Engineer: The target is the bacterial phosphocarrier protein HPr, and the site is a mostly helical face with a neighbouring loop and strand. The binder is an antibody Fv, numbered sequentially along each chain.

Target sequence: MIKQEITVSNQYGIHARPAALIAKTAGKFVADVWLEKDGVTVNAKSILNVMTLAADHGEKIRIGAQGDGEKQAVDELVLLFDSGFNENSPQKEQK

Starting binder: VH: EVQLVESGAEVKKPGSSVKVSCKASGYTFNKYMMHWVRQAPGQGLEWMGGIIILLDKTYYAQKFQGRVTITADESTSTAYMELSSLRSEDTAVYYCARNESLEVYGLGVWGQGTTVTVSS VL: QSALTQPASVSGSLGQSVTISCTGTSSDVGNMLGISWYQQHPGKAPNLMIYETTRISGVSNRFSGSKSGNTASLTISGLQAEDEADYYCSSETIDLILVFGGGTKLTVL

Here is the predicted structure of the unmutated complex.
């Protein structure tokens, strides 16, 4: 089992597009993969679960994985978070 | 048993609105996304939009932006789709559908369909 | 503009195999979560058969899905009369916009 803390670096946090990218990445691995924030744990392979975490810019979360491919799963997700989900401009907010 | 039951057929005049209901049972309603898909006679399937019920967050196909409103009532486990400014081209069967599972995003559960006829 | 292209029709004889293609553009493929396949008989709601390459529970092993580049394929082996139906592919973009292909009518000869 591997866990690693990261900081959400993209401006609008984990909304639909980041959640989809997280789930697509995590789904490549047999291992169980999850995200943790403030005592709440969500399945990282589920877009809907990831979105319920409601992680904003600057918040700290933990990435965890256990099973076959656990190290690679955590490493790839850390890179994805560190890249800011390849978002160089803010997502358009709709209110 | 997981089930989606839609409201009955409707006949509408051009320029009016229609609101179709979709009552869910057999699962935890707010854990899934509900979608609305229509099919005009002899035509293909057309996605209209969906709602992530727990977050009250809606997504719409660009074609329907501004004419469609999707809502959900968690107390009755019922989703709604309202289409305004109806035209004859809106004559179709309207389906509600839910994603298969939390990791399989295909639409695995479908309502029986609601026929909406728009005629003068 | 996201689009999924299917042939309008395909046909095959009883007991043979057919393949239905579903092709996205290169810009759409990078933004797609996964390809789904639906079967629809006249007057009925669509039925989800396959997500990516995985058959949905209860779906006959005569149905299989594959993916290569921008193209997903549904293969139906051992064609039976009840396989005559319309078939749709779909995918969800990473912005949670769902797109259907135009549909393919399968005729069993």
């Amino acid at each position: 089992m591997i866990k690693q803390e990261i900081t959400v670096s993209n401006q609008y946090g984990i909304h639909a597009r980041p959640a989809a990218l997280i789930a697509k990445t995590a789904g490549k691995f047999v291992a169980d993969v999850w995200l943790e924030k403030d005592g709440v744990t969500v399945n990282a392979k589920s877009i809907l679960n990831v979105m319920t975490l409601a992680a904003d810019h600057g918040e700290k979360i933990r990435i965890g994985a256990q099973g076959d491919g656990e190290k690679q799963a955590v490493d790839e997700l850390v890179l994805l978070f560190d890249s800011g989900f390849n978002e160089n401009s803010p997502q358009k907010e709709q209110k | 048993e997981v089930q989606l039951v839609e409201s009955g057929a409707e006949v509408k005049k051009p320029g009016s609105s229609v609101k179709v209901s979709c009552k869910a049972s057999g699962y935890t309603f707010n854990k899934y996304m509900m979608h609305w898909v229509r099919q005009a006679p002899g035509q293909g399937l057309e996605w209209m939009g969906g709602i992530i019920i727990l977050l009250d967050k809606t997504y719409y196909a660009q074609k329907f932006q501004g004419r469609v409103t999707i809502t959900a009532d968690e107390s009755t486990s019922t989703a709604y789709m309202e289409l305004s400014s109806l035209r004859s081209e809106d004559t179709a069967v309207y389906y509600c559908a839910r994603n298969e599972s939390l990791e399989v995003y295909g639409l695995g559960v479908w309502g029986q369909g609601t026929t909406v006829t728009v005629s003068s | 503009q996201s689009a999924l292209t299917q042939p309008a029709s395909v046909s095959g004889s009883l007991g043979q195999s057919v393949t239905i293609s579903c092709t996205g553009t290169s810009s759409d493929v990078g933004n797609m979560l996964g390809i789904s396949w639906y079967q629809q008989h006249p007057g009925k709601a669509p039925n989800l058969m396959i997500y990516e390459t995985t058959r949905i529970s209860g779906v006959s092993n005569r149905f299989s899905g594959s993916k290569s580049g921008n193209t997903a394929s549904l293969t139906i082996s051992g064609l039976q009369a009840e396989d005559e139906a319309d078939y749709y592919c779909s995918s969800e973009t990473i912005d949670l916009i769902l797109v259907f292909g135009g549909g393919t009518k399968l005729t069993v000869l």

Analyst: All structures here, and all verdicts on binding, are computed rather than measured.

Engineer: VH Met33 in CDR-H1 grazes target Leu48, and VH Leu102 in CDR-H3 makes a backbone hydrogen bond to target Ser46. Is complex formation favoured or disfavoured by VH M33Q + VH L102I?

Analyst: Disfavoured, by prediction. No reliable pose emerges, and neither swap can be singled out.

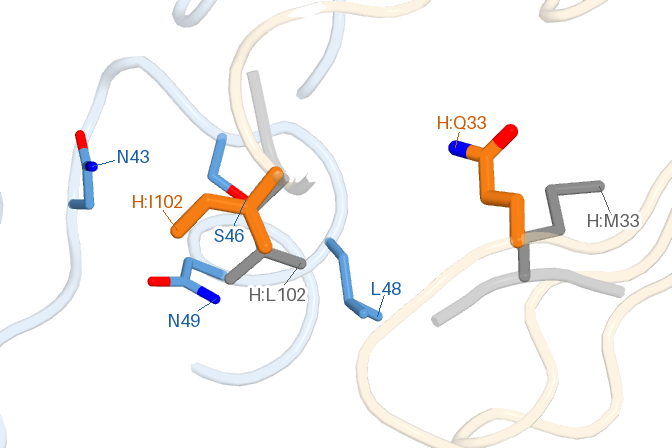
VH M33Q + VH L102I near target Ser46 and Leu48, with old side chains gray, new ones orange and target residues blue. Dashes in these pictures mark polar contacts in a single prediction; the description keeps to bonds found in a majority of the models.

Engineer: VH Tyr32 in CDR-H1 brushes target Leu48, and VL Asp95 in CDR-L3 just reaches target Arg17. Suppose VH Y32L + VL D95I were introduced. What would happen?

Analyst: Predicted binding weakens. The pose is uncertain, though losing a negative charge near arginine may contribute.

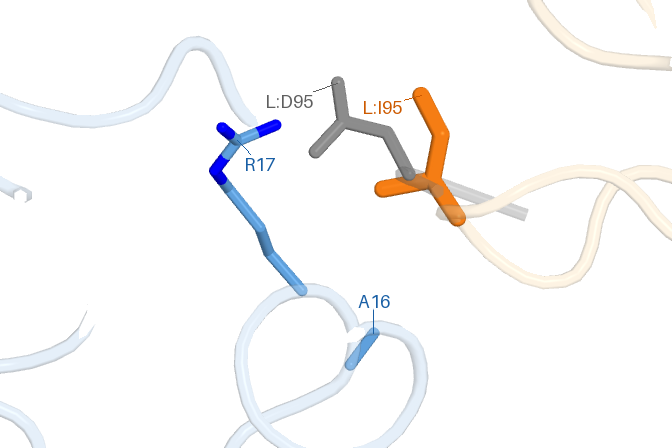
VL D95I beside target Ala16 and Arg17.

Engineer: VL Ile94 in CDR-L3 rests against target Arg17, Ala20 and Leu21. Is VL I94V a gain, a loss or neutral?

Analyst: A predicted gain, so this mutant becomes the parent sequence, the basis for comparison. Valine keeps target Arg17 and Ala20 but drops Leu21. Being one carbon smaller, it may sit more comfortably against the helix.

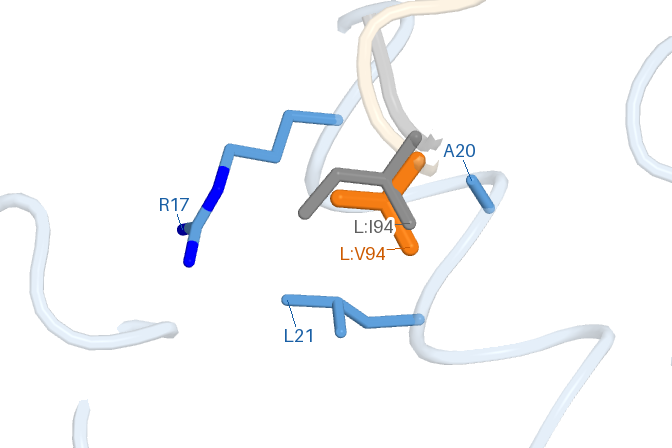
VL I94V against target Arg17, Ala20 and Leu21.

Engineer: VH Lys57 in CDR-H2 skims target Lys95. VH Tyr105 in CDR-H3 hydrogen-bonds to the backbone of target Lys45 and leans on Ile47. Does VH K57W + VH Y105D favour or disfavour the complex?

Analyst: The complex is predicted to be strongly disfavoured, with no dependable pose. Aspartate probably lacks tyrosine's reach and nonpolar surface, though the tryptophan may also cost something.

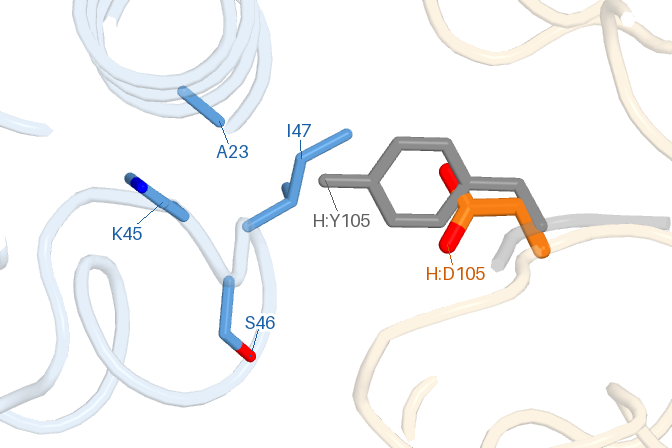
VH Y105D laid onto the parent's pose, near target Lys45 and Ile47.

Engineer: VH Glu103, also in CDR-H3, hydrogen-bonds to target Asn43 and lies against Lys45. Suppose it changed along with that tyrosine, in VH E103Q + VH Y105M?

Analyst: Binding is expected to weaken greatly. The pose is unresolved, but losing the charge near lysine, the tyrosine's hydroxyl-bearing ring, or both could explain it.

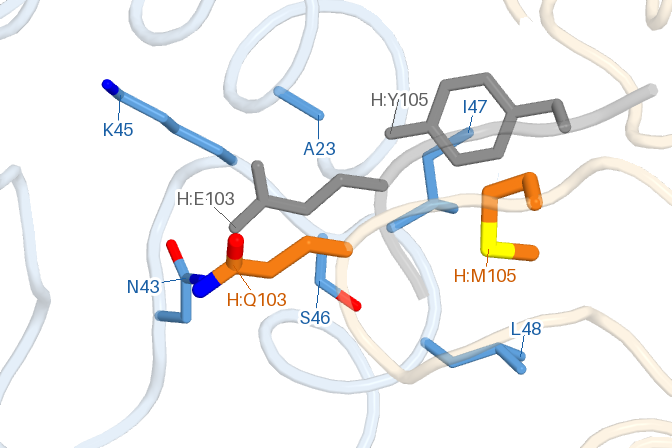
VH E103Q + VH Y105M near target Asn43, Lys45 and Ile47.

Engineer: VL Leu96 in CDR-L3 nestles against target Ala16 and Ile47. Label VL L96F as gain, loss or neutral.

Analyst: A large predicted loss, without a trustworthy pose. Phenylalanine is also hydrophobic, so its bulk or shape is the likely problem.

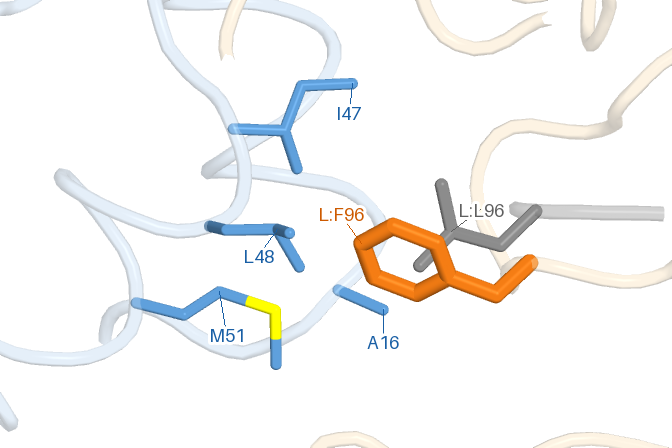
VL L96F among target Ala16, Ile47, Leu48 and Met51.

Engineer: VH Leu102 has its backbone hydrogen bond to target Ser46, and VL Gly30 in CDR-L1 has one to target Lys24. Is binding favoured or disfavoured by VH L102E + VL G30E?

Analyst: Favoured in the prediction, and both swaps join the parent sequence. VH Glu102 lightly touches target Lys45, Ser46 and Asn49, VL Glu30 keeps the backbone bond, and VL Val94 picks up target Leu21. Acids near lysines may help, but their separate effects are unknown.

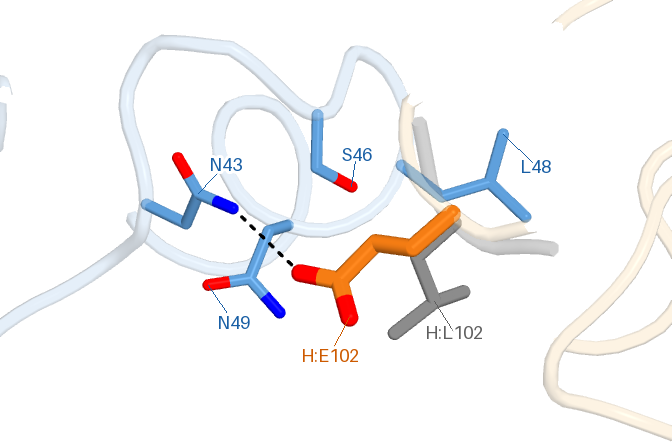
VH L102E near target Asn43, Ser46 and Asn49.

Engineer: VL Asn31 in CDR-L1 grazes target Arg17 and Lys24. What would happen with VL N31R?

Analyst: Modelled binding weakens. The new arginine finds no lasting contact, perhaps repelled by those positive side chains.

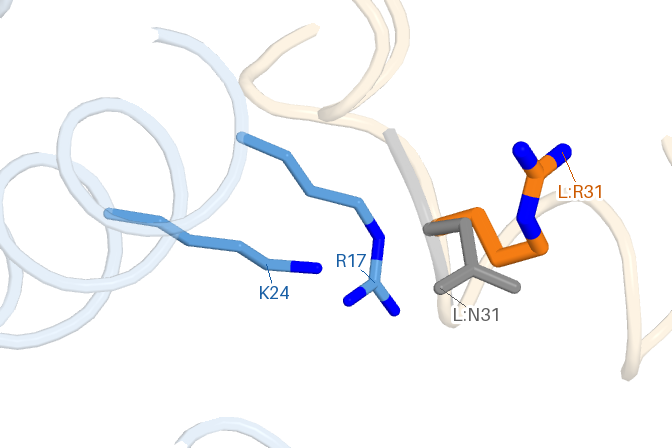
VL N31R beside target Arg17 and Lys24.

Engineer: VH Leu55 in CDR-H2 sits against target Met51. Gain, loss or neutral for VH L55F?

Analyst: A computed gain, carried into the parent sequence. The ring covers target Met51 and Thr52. That broader packing may outweigh the contacts lost between VL Glu30 and target Lys24, VL Val94 and target Arg17, and VL Leu96 and target Ala16.

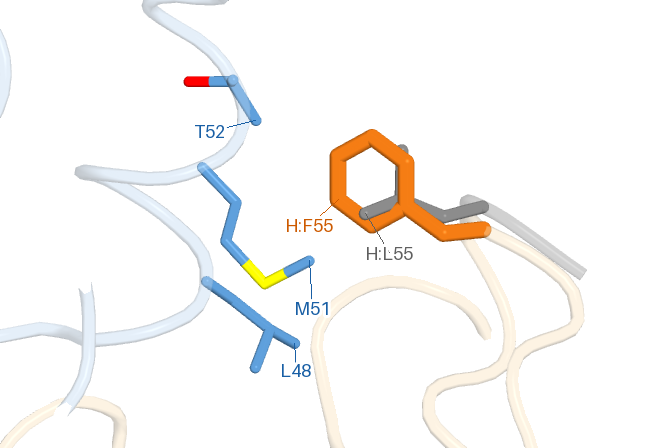
VH L55F against target Leu48, Met51 and Thr52.

Engineer: VH Phe55 now covers that patch, while VH Glu103 contacts target Asn43 and Lys45. Is the complex favoured or disfavoured by VH F55L + VH E103Y?

Analyst: Strongly disfavoured, as modelled. Leucine gives up target Thr52. Tyrosine keeps the hydrogen bond to target Asn43 and adds Ser46, and contacts appear elsewhere, but these apparently cannot replace the lost ring and charge.

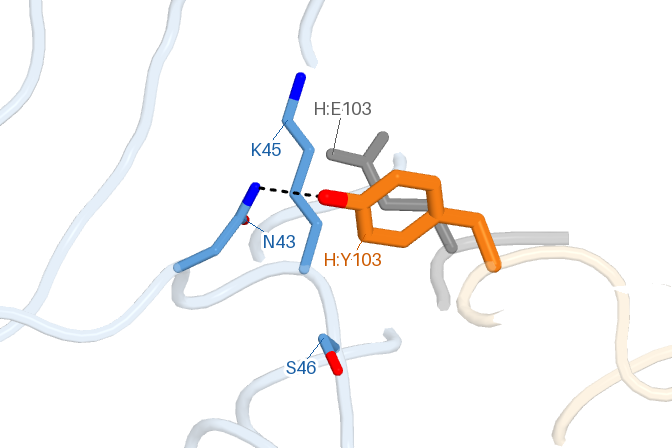
VH E103Y, from the double mutant, near target Asn43, Lys45 and Ser46.

Engineer: Suppose only that glutamate beside target Asn43 and Lys45 changed, as VH E103Y?

Analyst: Predicted binding weakens, though less severely, which supports a contribution from VH Phe55. Tyrosine lies against target Lys45 and Ser46 without bonding to Asn43, while CDR-L1 gains hydrogen bonds. Since the tyrosine mutants fall behind with or without the Asn43 bond, the acid's charge probably matters.

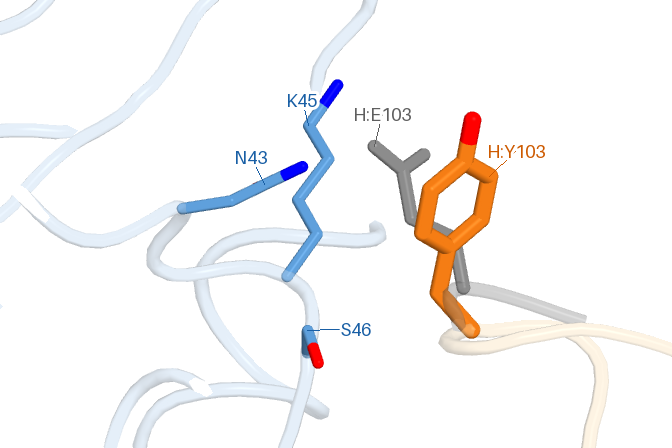
VH E103Y alone, near target Asn43, Lys45 and Ser46.

Engineer: VL Leu33 in CDR-L1 presses against target Ala20 and Lys24. How would you label VL L33D?

Analyst: A large predicted loss. Aspartate retains only target Lys24, VL Met32 loses its backbone bond to that lysine, and VL Val94 leaves target Ala20. This spot seems to need nonpolar packing despite the nearby positive charge.

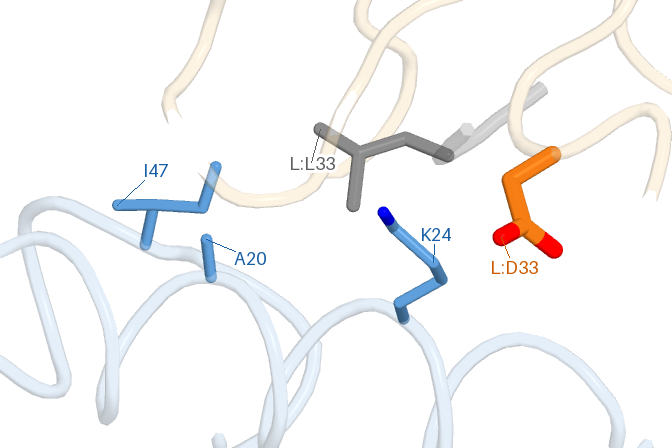
VL L33D near target Ala20, Lys24 and Ile47.

Engineer: VH Tyr32 brushes target Leu48, and VH Ile52 in CDR-H2 fits against target Leu48 and Met51. Is binding favoured or disfavoured by VH Y32W + VH I52F?

Analyst: Heavily disfavoured, by prediction. Tryptophan still only skims target Leu48, while phenylalanine keeps both contacts and adds target Ile47. The contacts don't explain the drop.

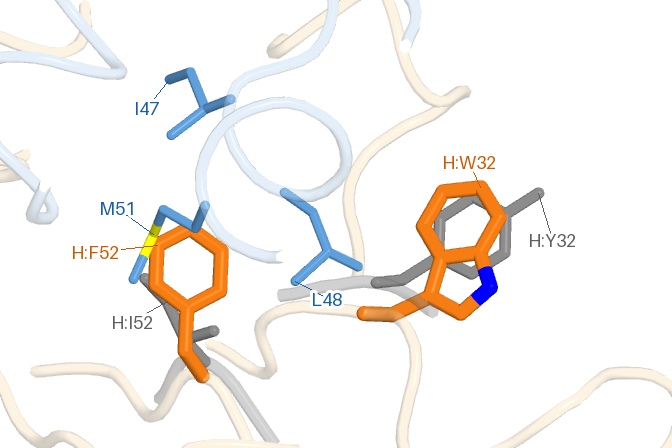
VH Y32W + VH I52F beside target Ile47, Leu48 and Met51.

Engineer: Neither VH Asn99 in CDR-H3 nor VL Glu92 in CDR-L3 touches the target consistently. Suppose VH N99P + VL E92L were introduced?

Analyst: Binding is expected to improve, and both enter the parent sequence. Proline makes no stable contact, leucine just reaches target Ile47, and VL Leu96 regains target Ala16. A stiffer loop or a less charged surface might be responsible, but neither swap is isolated.

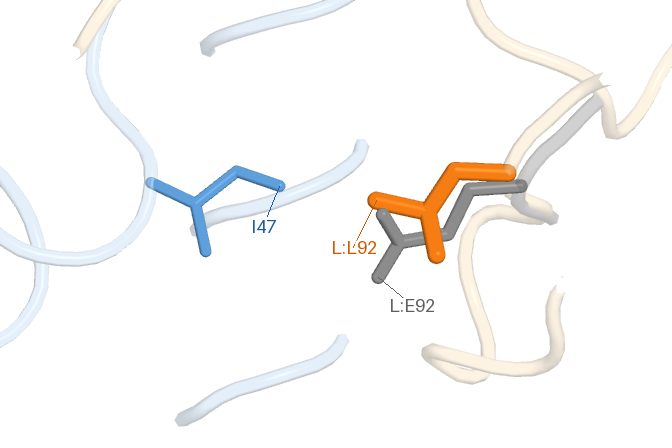
VL E92L near target Ile47.

Engineer: VH Phe55 covers target Met51 and Thr52, and VL Leu96 meets target Ala16. Is VH F55Y + VL L96P a gain, a loss or neutral?

Analyst: A large computed loss, with a shifted pose. Tyrosine lies on target Thr52 and Ala54, and proline has no lasting contact. Despite new contacts elsewhere, VH Ile52 leaves target Leu48, and VH Glu103 and VH Tyr105 lose their bonds to target Asn43 and Lys45. Either swap could drive the shift.

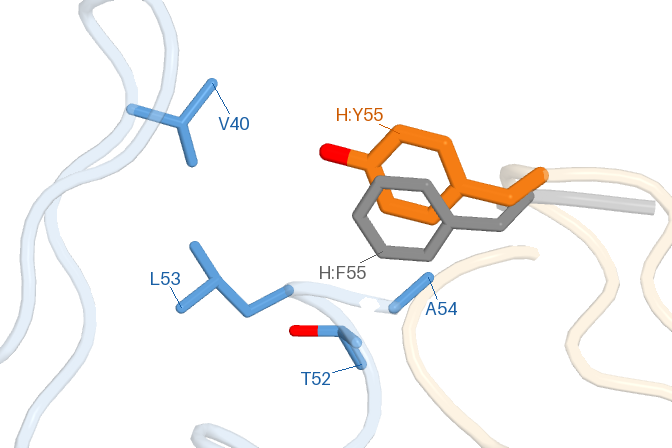
VH F55Y near target Thr52 and Ala54, with the old binder laid onto the new pose.

Engineer: VH Val104 in CDR-H3 has no consistent target contact, and VL Met32 in CDR-L1 makes a backbone hydrogen bond to target Lys24. Is the complex favoured or disfavoured by VH V104T + VL M32F?

Analyst: Neither; predicted binding is about the same, so the parent sequence stays. Threonine is likewise unengaged, and phenylalanine preserves the bond, which presumably depends little on the side chain.

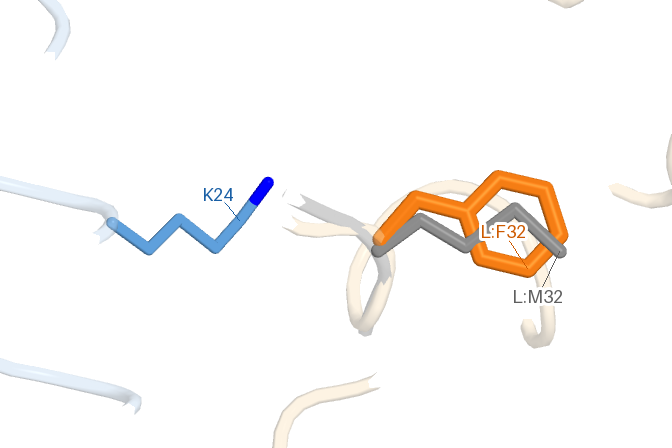
VL M32F beside target Lys24.

Engineer: Which design is best overall?

Analyst: The one carrying VH L55F + VH N99P + VH L102E + VL G30E + VL E92L + VL I94V. It is predicted to bind far better than the start, with a confidently modelled interface.

Its sequence: VH: EVQLVESGAEVKKPGSSVKVSCKASGYTFNKYMMHWVRQAPGQGLEWMGGIIILFDKTYYAQKFQGRVTITADESTSTAYMELSSLRSEDTAVYYCARPESEEVYGLGVWGQGTTVTVSS VL: QSALTQPASVSGSLGQSVTISCTGTSSDVENMLGISWYQQHPGKAPNLMIYETTRISGVSNRFSGSKSGNTASLTISGLQAEDEADYYCSSLTVDLILVFGGGTKLTVL

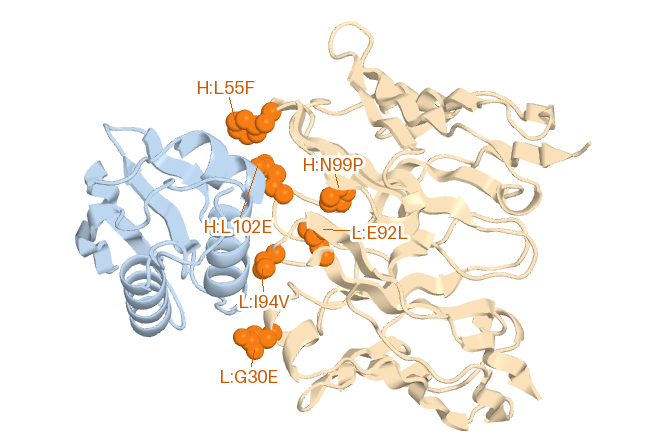
The final complex, with the target pale blue, the binder pale orange and side chains differing from the start as orange spheres.

Engineer: What does this target want from a binder?

Analyst: The predictions favour hydrophobic side chains of suitable size on its helices. VH Ile52 and VH Phe55 cover target Leu48, Met51 and Thr52, while VL Leu33, VL Val94 and VL Leu96 meet target Ala16, Ala20, Leu21 and Lys24.

For polar contacts, they favour an acid at VH 103 beside target Asn43 and Lys45, and probably tyrosine at VH 105, bonding to the backbone of target Lys45 and Ile47. VL Asp95 forms a salt bridge with target Arg17, and VL Met32 supplies a backbone bond to target Lys24.

They argue against arginine at VL 31, aspartate at VL 33, phenylalanine at VL 96 and tyrosine at VH 103. Replacing VH Tyr105, enlarging VH Ile52 or putting proline at VL 96 also looks risky, though that evidence comes only from paired swaps.